The target was a prebacteriocin from Lactobacillales, or possibly one domain of that protein. The site was an almost entirely helical surface, where lysines and a few acidic residues lay among small polar and hydrophobic side chains.

Target sequence: MKTRDEKVKAMMDQISTAYSDPDVKKSADAKKILLDSAKELEKSEDVDLVSTRLCKKIATYCFSHPKEPLRALVVLHDQVKHYAVKYDTTALTAMLAGTVWF

The binder was an antibody Fv, with VH and VL each numbered sequentially rather than by an antibody scheme.

Starting design: VH: EVQLVQSGAEVKKPGSSVKVSCKASGYTSALQVISWVRQAPGQGLEWMGEILIKNGNAYYAQKFQGRVTITADESTSTAYMELSSLRSEDTAVYYCARLDLDDEFLAYWGQGTLVTVSS VL: NFMLTQPHSVSESPGKTVTISCTRSSGSIGSSPVQWYQQRPGSAPTTVIYRNSKRPSGVPDRFSGSIDSSSNSASLTISGLKTEDEADYYCQSDDGSVLELVFGGGTKLTVL

Co-folded model of the target and the binder:
């Protein structure tokens, strides 16, 4: 069982992994999503709220880039979605089912 | 306030290696990125690579690929740059600098570390 | 990969205006933000312009920056030139294709 501090650390580690991804570094929008989420998490330590907002931002990004969603953002979404109790993954899952990954 | 403090000057022989440290203090972010930039005497600035302190992921300029290794110690907020197979052309001041992640410029610079490579 | 080309030196009298150019060799100057750094002898660089035209806190408004897509270049303009502005100036941009920061070769500004 993880404490709040352990959940915050784990989520911050996951965000930083995505932030250092080469394809993310090439995308100003993706970098901004992750930077803003990291700042929110550091300030509030509210894993549920921040993960909910992050998942929605990732979904919005993927819908804006339907042929080339960033793999690192999709991985991050899958890692943090279980903290996001109020977040519905149905629309993003359906979109990604039609995407060819390399 | 953010400060970057580097290790002291070094004198090295050709063929050896040097490892320069850069400790960040003051406000630090979980997504802190440290760049390494060198400047040979009378020459311009040359980017060598960067590292994300939190996870140790580093990127290198193509020119230095294979000779430079950048590492980090999150617990001490310290980055390290190691340059191997030193040549006289590697004589330079080596700077570390912290990237401002909002505005994407090198906002804070260390004092520089002079590395002299001579026989 | 692209290069950023600056004049080797420029000079101008106190009180006048100087412009330092920074020309990108391939790809659009507008594809990545341009920064300008000032370096006085014996000192680490400091930022005078970021994101093409913005000034960090503490940098006088006589420093300005711009980009020009037709010449594929950035410019640093210093008005009301002071002797303390004598320094080396470097432009810098990002090469997203190889994830590298690229510096211009530097320009030595001499005042007087």
């Amino acid at each position: 069982m993880k404490t709040r501090d352990e959940k915050v650390k784990a989520m911050m580690d996951q965000i930083s992994t995505a932030y250092s991804d080469p394809d993310v570094k090439k995308s100003a929008d993706a970098k901004k999503i992750l930077l803003d989420s990291a700042k929110e998490l550091e300030k509030s330590e509210d894993v549920d709220l921040v993960s909910t907002r992050l998942c929605k931002k990732i979904a919005t990004y993927c819908f804006s880039h339907p042929k080339e969603p960033l793999r690192a953002l999709v991985v991050l979404h899958d890692q943090v979605k279980h903290y996001a109790v109020k977040y519905d993954t149905t629309a993003l899952t359906a979109m990604l089912a039609g995407t060819v990954w390399f | 306030e953010v400060q970057l403090v580097q290790s002291g000057a070094e004198v090295k022989k050709p063929g050896s290696s040097v490892k320069v440290s850069c400790k960040a203090s003051g406000y630090t972010s979980a997504l802190q990125v440290i760049s390494w930039v060198r400047q040979a005497p009378g020459q311009g600035l040359e980017w060598m690579g960067e590292i994300l302190i939190k996870n140790g992921n580093a990127y290198y300029a193509q020119k230095f690929q294979g000779r430079v290794t950048i590492t980090a110690d999150e617990s001490t907020s310290t980055a390290y740059m190691e340059l191997s197979s030193l040549r006289s052309e590697d004589t330079a001041v080596y700077y570390c600098a912290r990237l401002d992640l909002d505005d994407e410029f090198l906002a804070y610079w260390g004092q520089g570390t002079l590395v002299t490579v001579s026989s | 990969n692209f290069m950023l080309t600056q004049p080797h030196s420029v000079s101008e009298s106190p009180g006048k205006t100087v412009t330092i150019s920074c020309t990108r060799s391939s790809g659009s100057i507008g594809s990545s933000p341009v920064q300008w750094y000032q370096q006085r002898p014996g000192s680490a660089p400091t930022t005078v312009i970021y994101r093409n035209s913005k000034r960090p806190s503490g940098v006088p408004d006589r420093f300005s920056g711009s980009i020009d897509s037709s010449s594929n270049s950035a410019s640093l303009t210093i008005s009301g030139l002071k002797t303390e502005d004598e320094a080396d100036y470097y432009c810098q941009s990002d090469d997203g294709s190889v994830l590298e920061l690229v510096f211009g070769g530097g320009t030595k500004l001499t005042v007087l």

All structures and binding effects described here were computed, and none was measured.

## Step 1: VH Leu31

Mutating VH leucine 31 to valine sharply lowered predicted binding. In the starting design, this CDR-H1 leucine lay against target Ser16, Tyr19, Leu35 and Ala38. The variant could not be placed reliably on the target, so its contacts were unknown. Valine is shorter and branches nearer the backbone, and it probably could not fill the same patch.

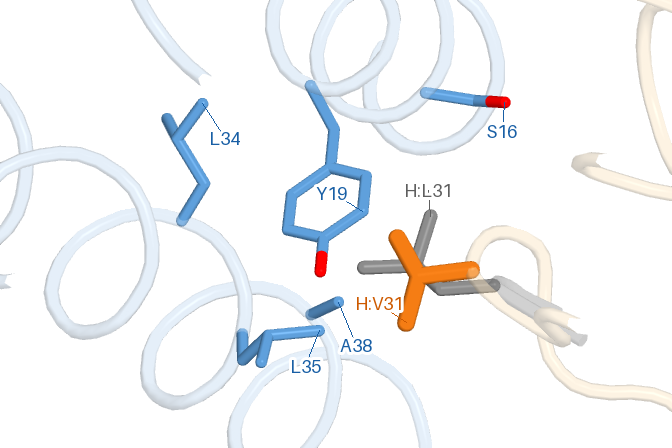
VH leucine 31 to valine near target Ser16, Tyr19, Leu35 and Ala38, with the old side chain gray, the new one orange and target residues blue. Throughout, dashed lines are the polar contacts of just the one model drawn; the discussion ignores those that don't recur across predictions.

## Step 2: VH Asp102

Carrying VH aspartate 102 to glycine, the binder was predicted to attach far less firmly than the starting design. The aspartate, in CDR-H3, had formed a salt bridge with target Lys39, and the variant gave no trustworthy binding arrangement. Glycine removes the charge and frees the backbone, either of which could have contributed.

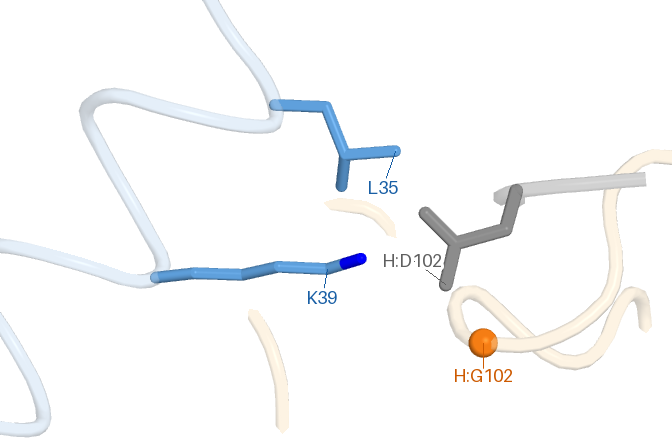
VH aspartate 102 to glycine, overlaid on the earlier pose beside target Leu35 and Lys39.

## Step 3: VH Glu104

After VH glutamate 104 to proline, the binder showed a large loss in computed affinity. This CDR-H3 glutamate had paired with target Lys31, while the variant's position on the target was uncertain. Proline cannot form that salt bridge and may also have distorted the loop. The starting design remained the current lead.

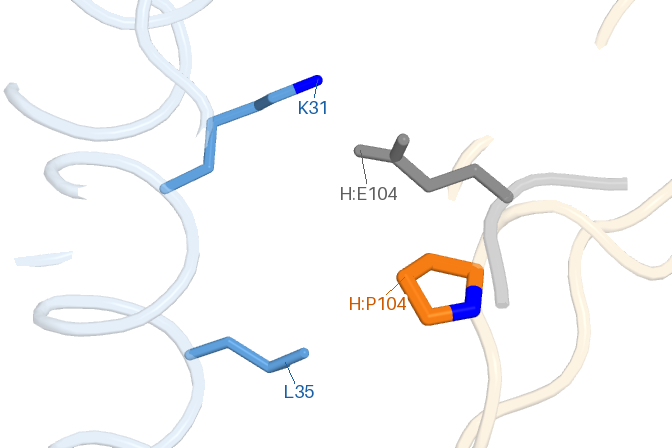
VH glutamate 104 to proline, overlaid on the earlier pose beside target Lys31 and Leu35.

## Step 4: VH Leu52 and Asn57

VH leucine 52 to tyrosine and VH asparagine 57 to valine were assessed together, and the variant was predicted to bind more strongly than the current lead. Both positions lay in CDR-H2. The leucine had rested on target Ser16, whereas the tyrosine lay against target Tyr19 and Ser20 and hydrogen-bonded to Lys25. The valine kept the asparagine's contact with target Ser20 but gave up its hydrogen bond.

A ring tipped with a hydroxyl plausibly suited this partly aromatic, partly polar surface, though neither mutation could be credited alone. Both were carried forward.

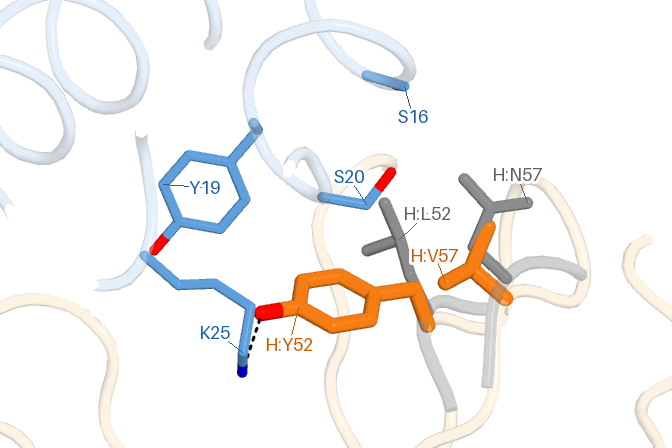
VH leucine 52 to tyrosine and asparagine 57 to valine, with target Ser16, Tyr19, Ser20 and Lys25.

## Step 5: VL Gly96

The result for VL glycine 96 to isoleucine was better predicted binding. In CDR-L3, the glycine had only grazed target Lys26, and the isoleucine settled against it. The hydrocarbon stem of a lysine can support a nonpolar neighbour, but replacing glycine may also have steadied the loop. The mutation joined the current lead.

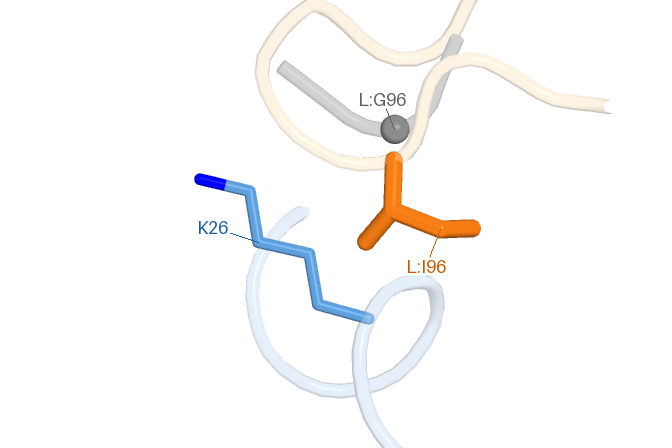
VL glycine 96 to isoleucine beside target Lys26.

## Step 6: VH Tyr27

When VH tyrosine 27 was changed to asparagine, modelled binding went down. The CDR-H1 tyrosine had hydrogen-bonded to target Glu42, whereas the asparagine made no lasting contact with the target. Asparagine can also donate a hydrogen bond, but it was probably too short to reach. The tyrosine stayed.

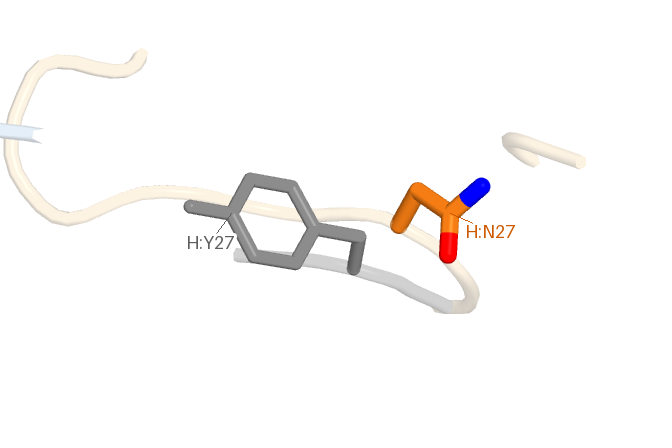
VH tyrosine 27 to asparagine, with the earlier binder overlaid on the new pose and no target residue near enough to draw.

## Step 7: VH Lys54

With VH lysine 54 to tyrosine, the binder was expected to hold the target less firmly. The CDR-H2 lysine had contacted target Asp13 and Ser16 and formed a salt bridge with Asp13, although it sat near the like charge of target Lys9. The tyrosine hydrogen-bonded to target Lys9 and Asp13 and lay against Met12, Asp13 and Ser16. These added contacts apparently did not make up for the lost charge pair, and the mutation was dropped.

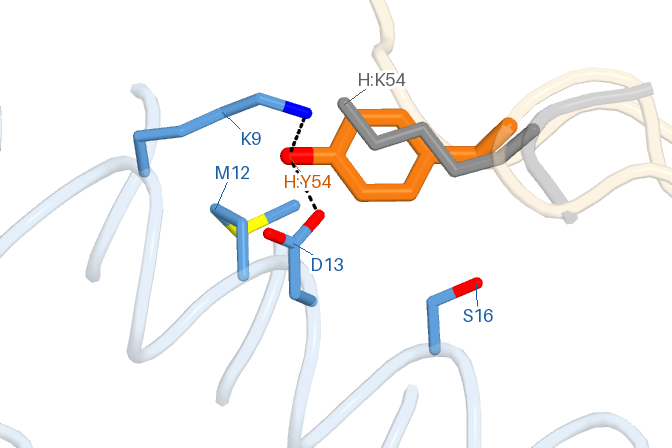
VH lysine 54 to tyrosine among target Lys9, Met12, Asp13 and Ser16.

## Step 8: VH Lys54

After VH lysine 54 to arginine, the binder showed a large gain in predicted affinity over the current lead. Arginine kept the salt bridge to target Asp13, shifted its packing from Asp13 and Ser16 to Met12, and no longer came close to target Lys9. Its longer side chain and flat charged end may have preserved the attraction while easing the repulsion. VH Arg54 was carried forward.

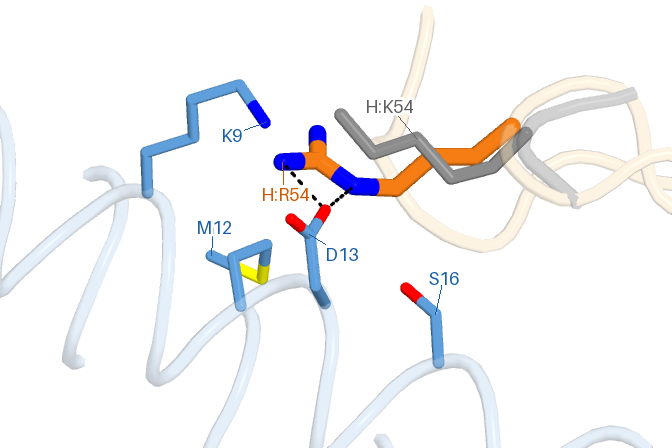
VH lysine 54 to arginine among target Lys9, Met12, Asp13 and Ser16.

## Step 9: VH Tyr59

Binding was next assessed for VH tyrosine 59 to valine, and was computed to be much weaker than for the current lead. The CDR-H2 tyrosine had hydrogen-bonded to the backbone of target Ser20 and leaned on Pro22 and Lys25. Valine merely brushed target Lys25, presumably because it had neither the ring's reach nor its hydroxyl. The tyrosine was retained.

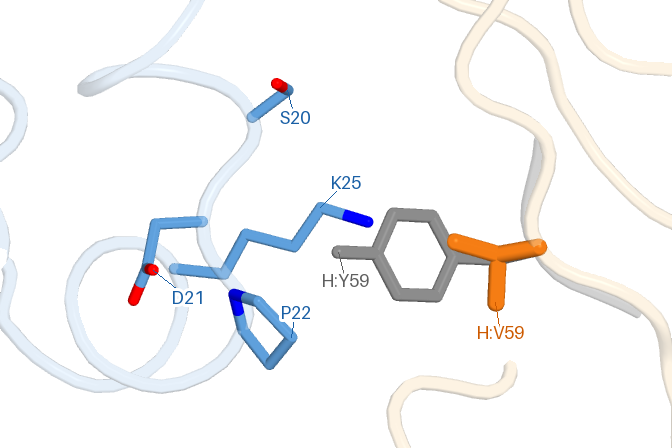
VH tyrosine 59 to valine beside target Ser20, Asp21, Pro22 and Lys25.

## Step 10: VH Ala30

For VH alanine 30 to tyrosine, the prediction was worse binding. The CDR-H1 alanine had touched target Met12 and made a hydrogen bond through its backbone to target Glu42. Tyrosine kept the Met12 contact but lost that bond, and VH Arg54 no longer rested on Met12. The ring may have crowded this corner of the interface. The current lead was unchanged.

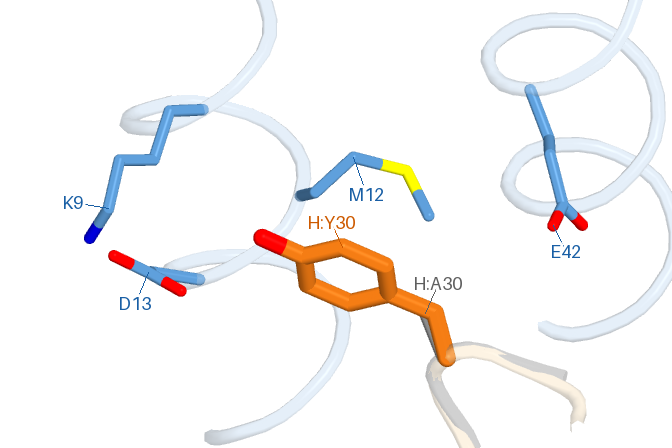
VH alanine 30 to tyrosine near target Lys9, Met12, Asp13 and Glu42.

## Step 11: VH Tyr59

Changing VH tyrosine 59 to threonine reduced predicted binding. Threonine hydrogen-bonded to target Lys25, but the tyrosine's bond to the Ser20 backbone and its packing against Pro22 and Lys25 were gone. VH Tyr52 also lost its hydrogen bond to that lysine. The new polar contact might explain why the loss was milder than with valine, yet neither short residue substituted for the ring, which was kept.

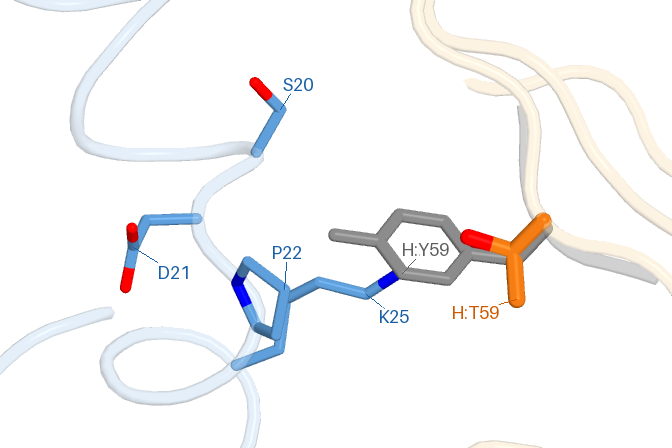
VH tyrosine 59 to threonine beside target Ser20, Asp21, Pro22 and Lys25.

## Step 12: VH Tyr52 and Leu101

Carrying VH tyrosine 52 to phenylalanine and VH leucine 101 to phenylalanine, the binder was modelled as attaching far less firmly. VH Phe52 still lay against target Tyr19, Ser20 and Lys25 but lacked the hydrogen bond to Lys25. In CDR-H3, VH Leu101 had contacted target Leu35, while its replacement found no stable partner. VH Asp102 now sat near the like charge of target Asp36, and VH Arg54 gained contact with target Ser16.

The missing hydroxyl, a poor fit in CDR-H3, or both could have been responsible. Neither mutation was kept.

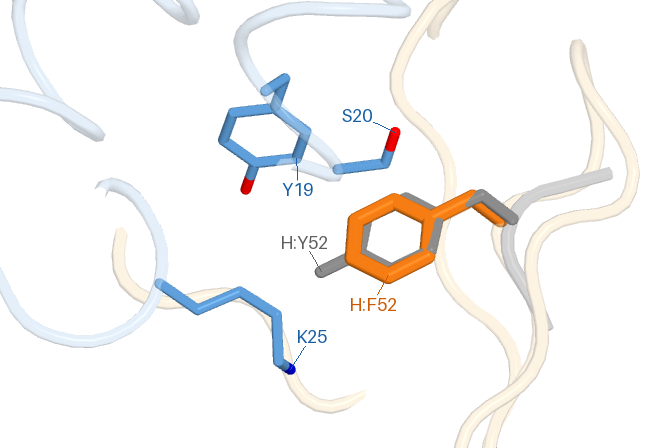
VH tyrosine 52 to phenylalanine with target Tyr19, Ser20 and Lys25.

## Step 13: VH Ala30

After VH alanine 30 to histidine, computed affinity fell relative to the current lead. Histidine preserved the alanine's contact with target Met12 and its backbone hydrogen bond to Glu42, and added packing against Glu42. VH Arg54 also gained contact with target Ser16, and VH Leu101 with target Tyr19. The contacts did not explain the loss, although both large residues tried here had fared worse than alanine, which stayed.

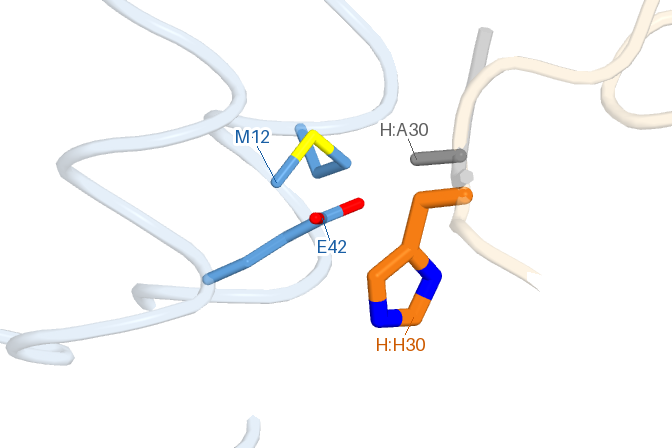
VH alanine 30 to histidine beside target Met12 and Glu42.

## Step 14: VH Arg54

On assessment, the VH arginine 54 to valine variant was predicted to bind much less strongly than the current lead. Arginine had rested on target Met12 and paired with Asp13, whereas valine only skimmed target Lys9, Asp13 and Ser16. A new salt bridge between VH Glu74 and target Lys9 did not compensate. As with tyrosine, the result suggested that this position needed a long, positive side chain. Arginine was retained.

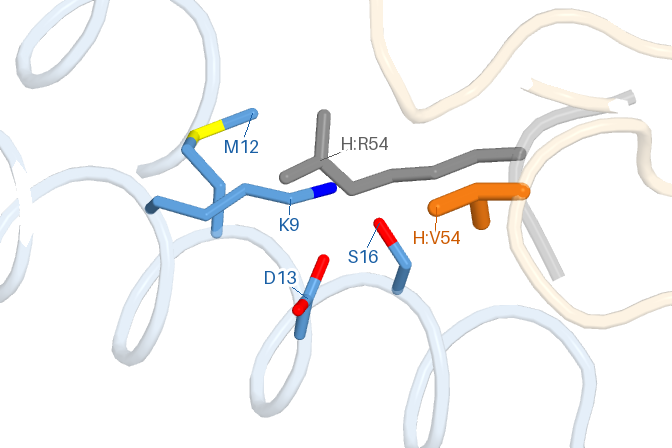
VH arginine 54 to valine among target Lys9, Met12, Asp13 and Ser16.

## Step 15: VL Ile96

The VL isoleucine 96 to alanine variant came out about the same in predicted binding. Isoleucine had packed against target Lys26, while alanine, like the original glycine, scarcely reached it. The gain in step 5 therefore may have owed more to replacing a flexible glycine than to that packing. The current lead kept isoleucine.

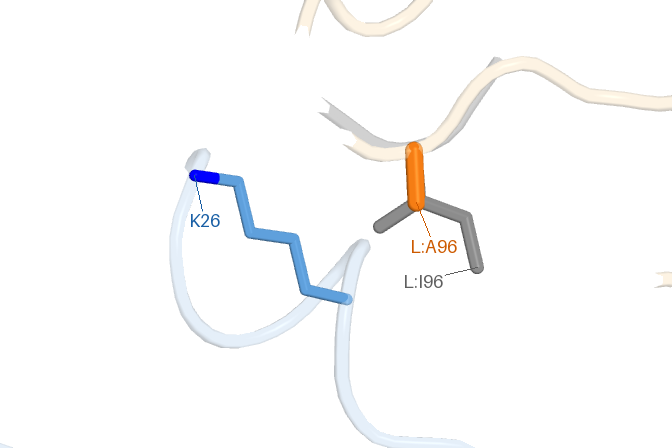
VL isoleucine 96 to alanine beside target Lys26.

## Step 16: VH Val57

Mutating VH valine 57 to proline sent modelled binding steeply down. Both residues lay against target Ser20, but the neighbouring contacts changed. VH Asn55 lost its hydrogen bonds to target Ser20 and the Ser16 backbone and bonded to Thr17 instead, while VH Arg54 gained packing and a backbone hydrogen bond with target Ser16. Proline's constrained backbone probably reshaped CDR-H2, and the mutation was not kept.

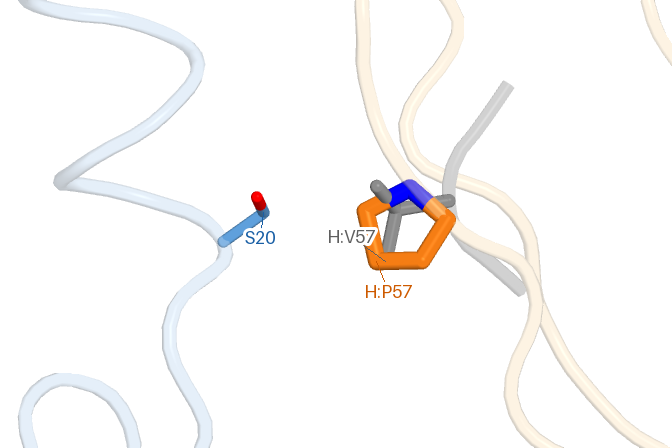
VH valine 57 to proline beside target Ser20.

## The final design

The highest-ranked variant was the one from step 8, with far better predicted binding than the start and a confidently modelled interface. It carried VH leucine 52 to tyrosine, lysine 54 to arginine and asparagine 57 to valine, together with VL glycine 96 to isoleucine.

Final design: VH: EVQLVQSGAEVKKPGSSVKVSCKASGYTSALQVISWVRQAPGQGLEWMGEIYIRNGVAYYAQKFQGRVTITADESTSTAYMELSSLRSEDTAVYYCARLDLDDEFLAYWGQGTLVTVSS VL: NFMLTQPHSVSESPGKTVTISCTRSSGSIGSSPVQWYQQRPGSAPTTVIYRNSKRPSGVPDRFSGSIDSSSNSASLTISGLKTEDEADYYCQSDDISVLELVFGGGTKLTVL

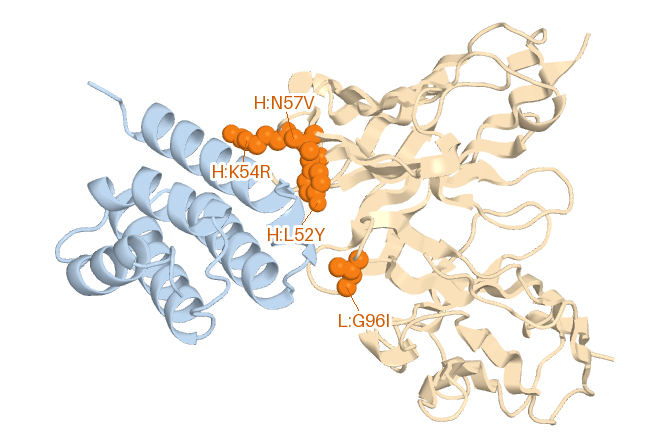
The whole final complex, with the target pale blue, the binder pale orange and side chains that differ from the start shown as orange spheres.

## What the target wants

The predictions favored an interface carried mainly by VH, with charges matched to the target: arginine at VH 54 for Asp13, and acidic residues at VH 102 and 104 for Lys39 and Lys31. They also favored side chains with enough reach, namely leucine at VH 31 for the patch around target Tyr19 and Leu35, tyrosine at VH 59 for Ser20, Pro22 and Lys25, and tyrosine at VH 27 for Glu42. VH Tyr52 with Val57 was favored as a pair, and support for VH Leu101 likewise came only from a double mutation. VH Glu50, Asn55 and VL Leu99 contacted the target but were never varied.

Small alanine did best at VH 30, and either isoleucine or alanine served at VL 96. The predictions argued against bulk at VH 30, proline at VH 57 or 104, shortening the main VH contact residues, and trading a salt bridge for additional neutral contacts.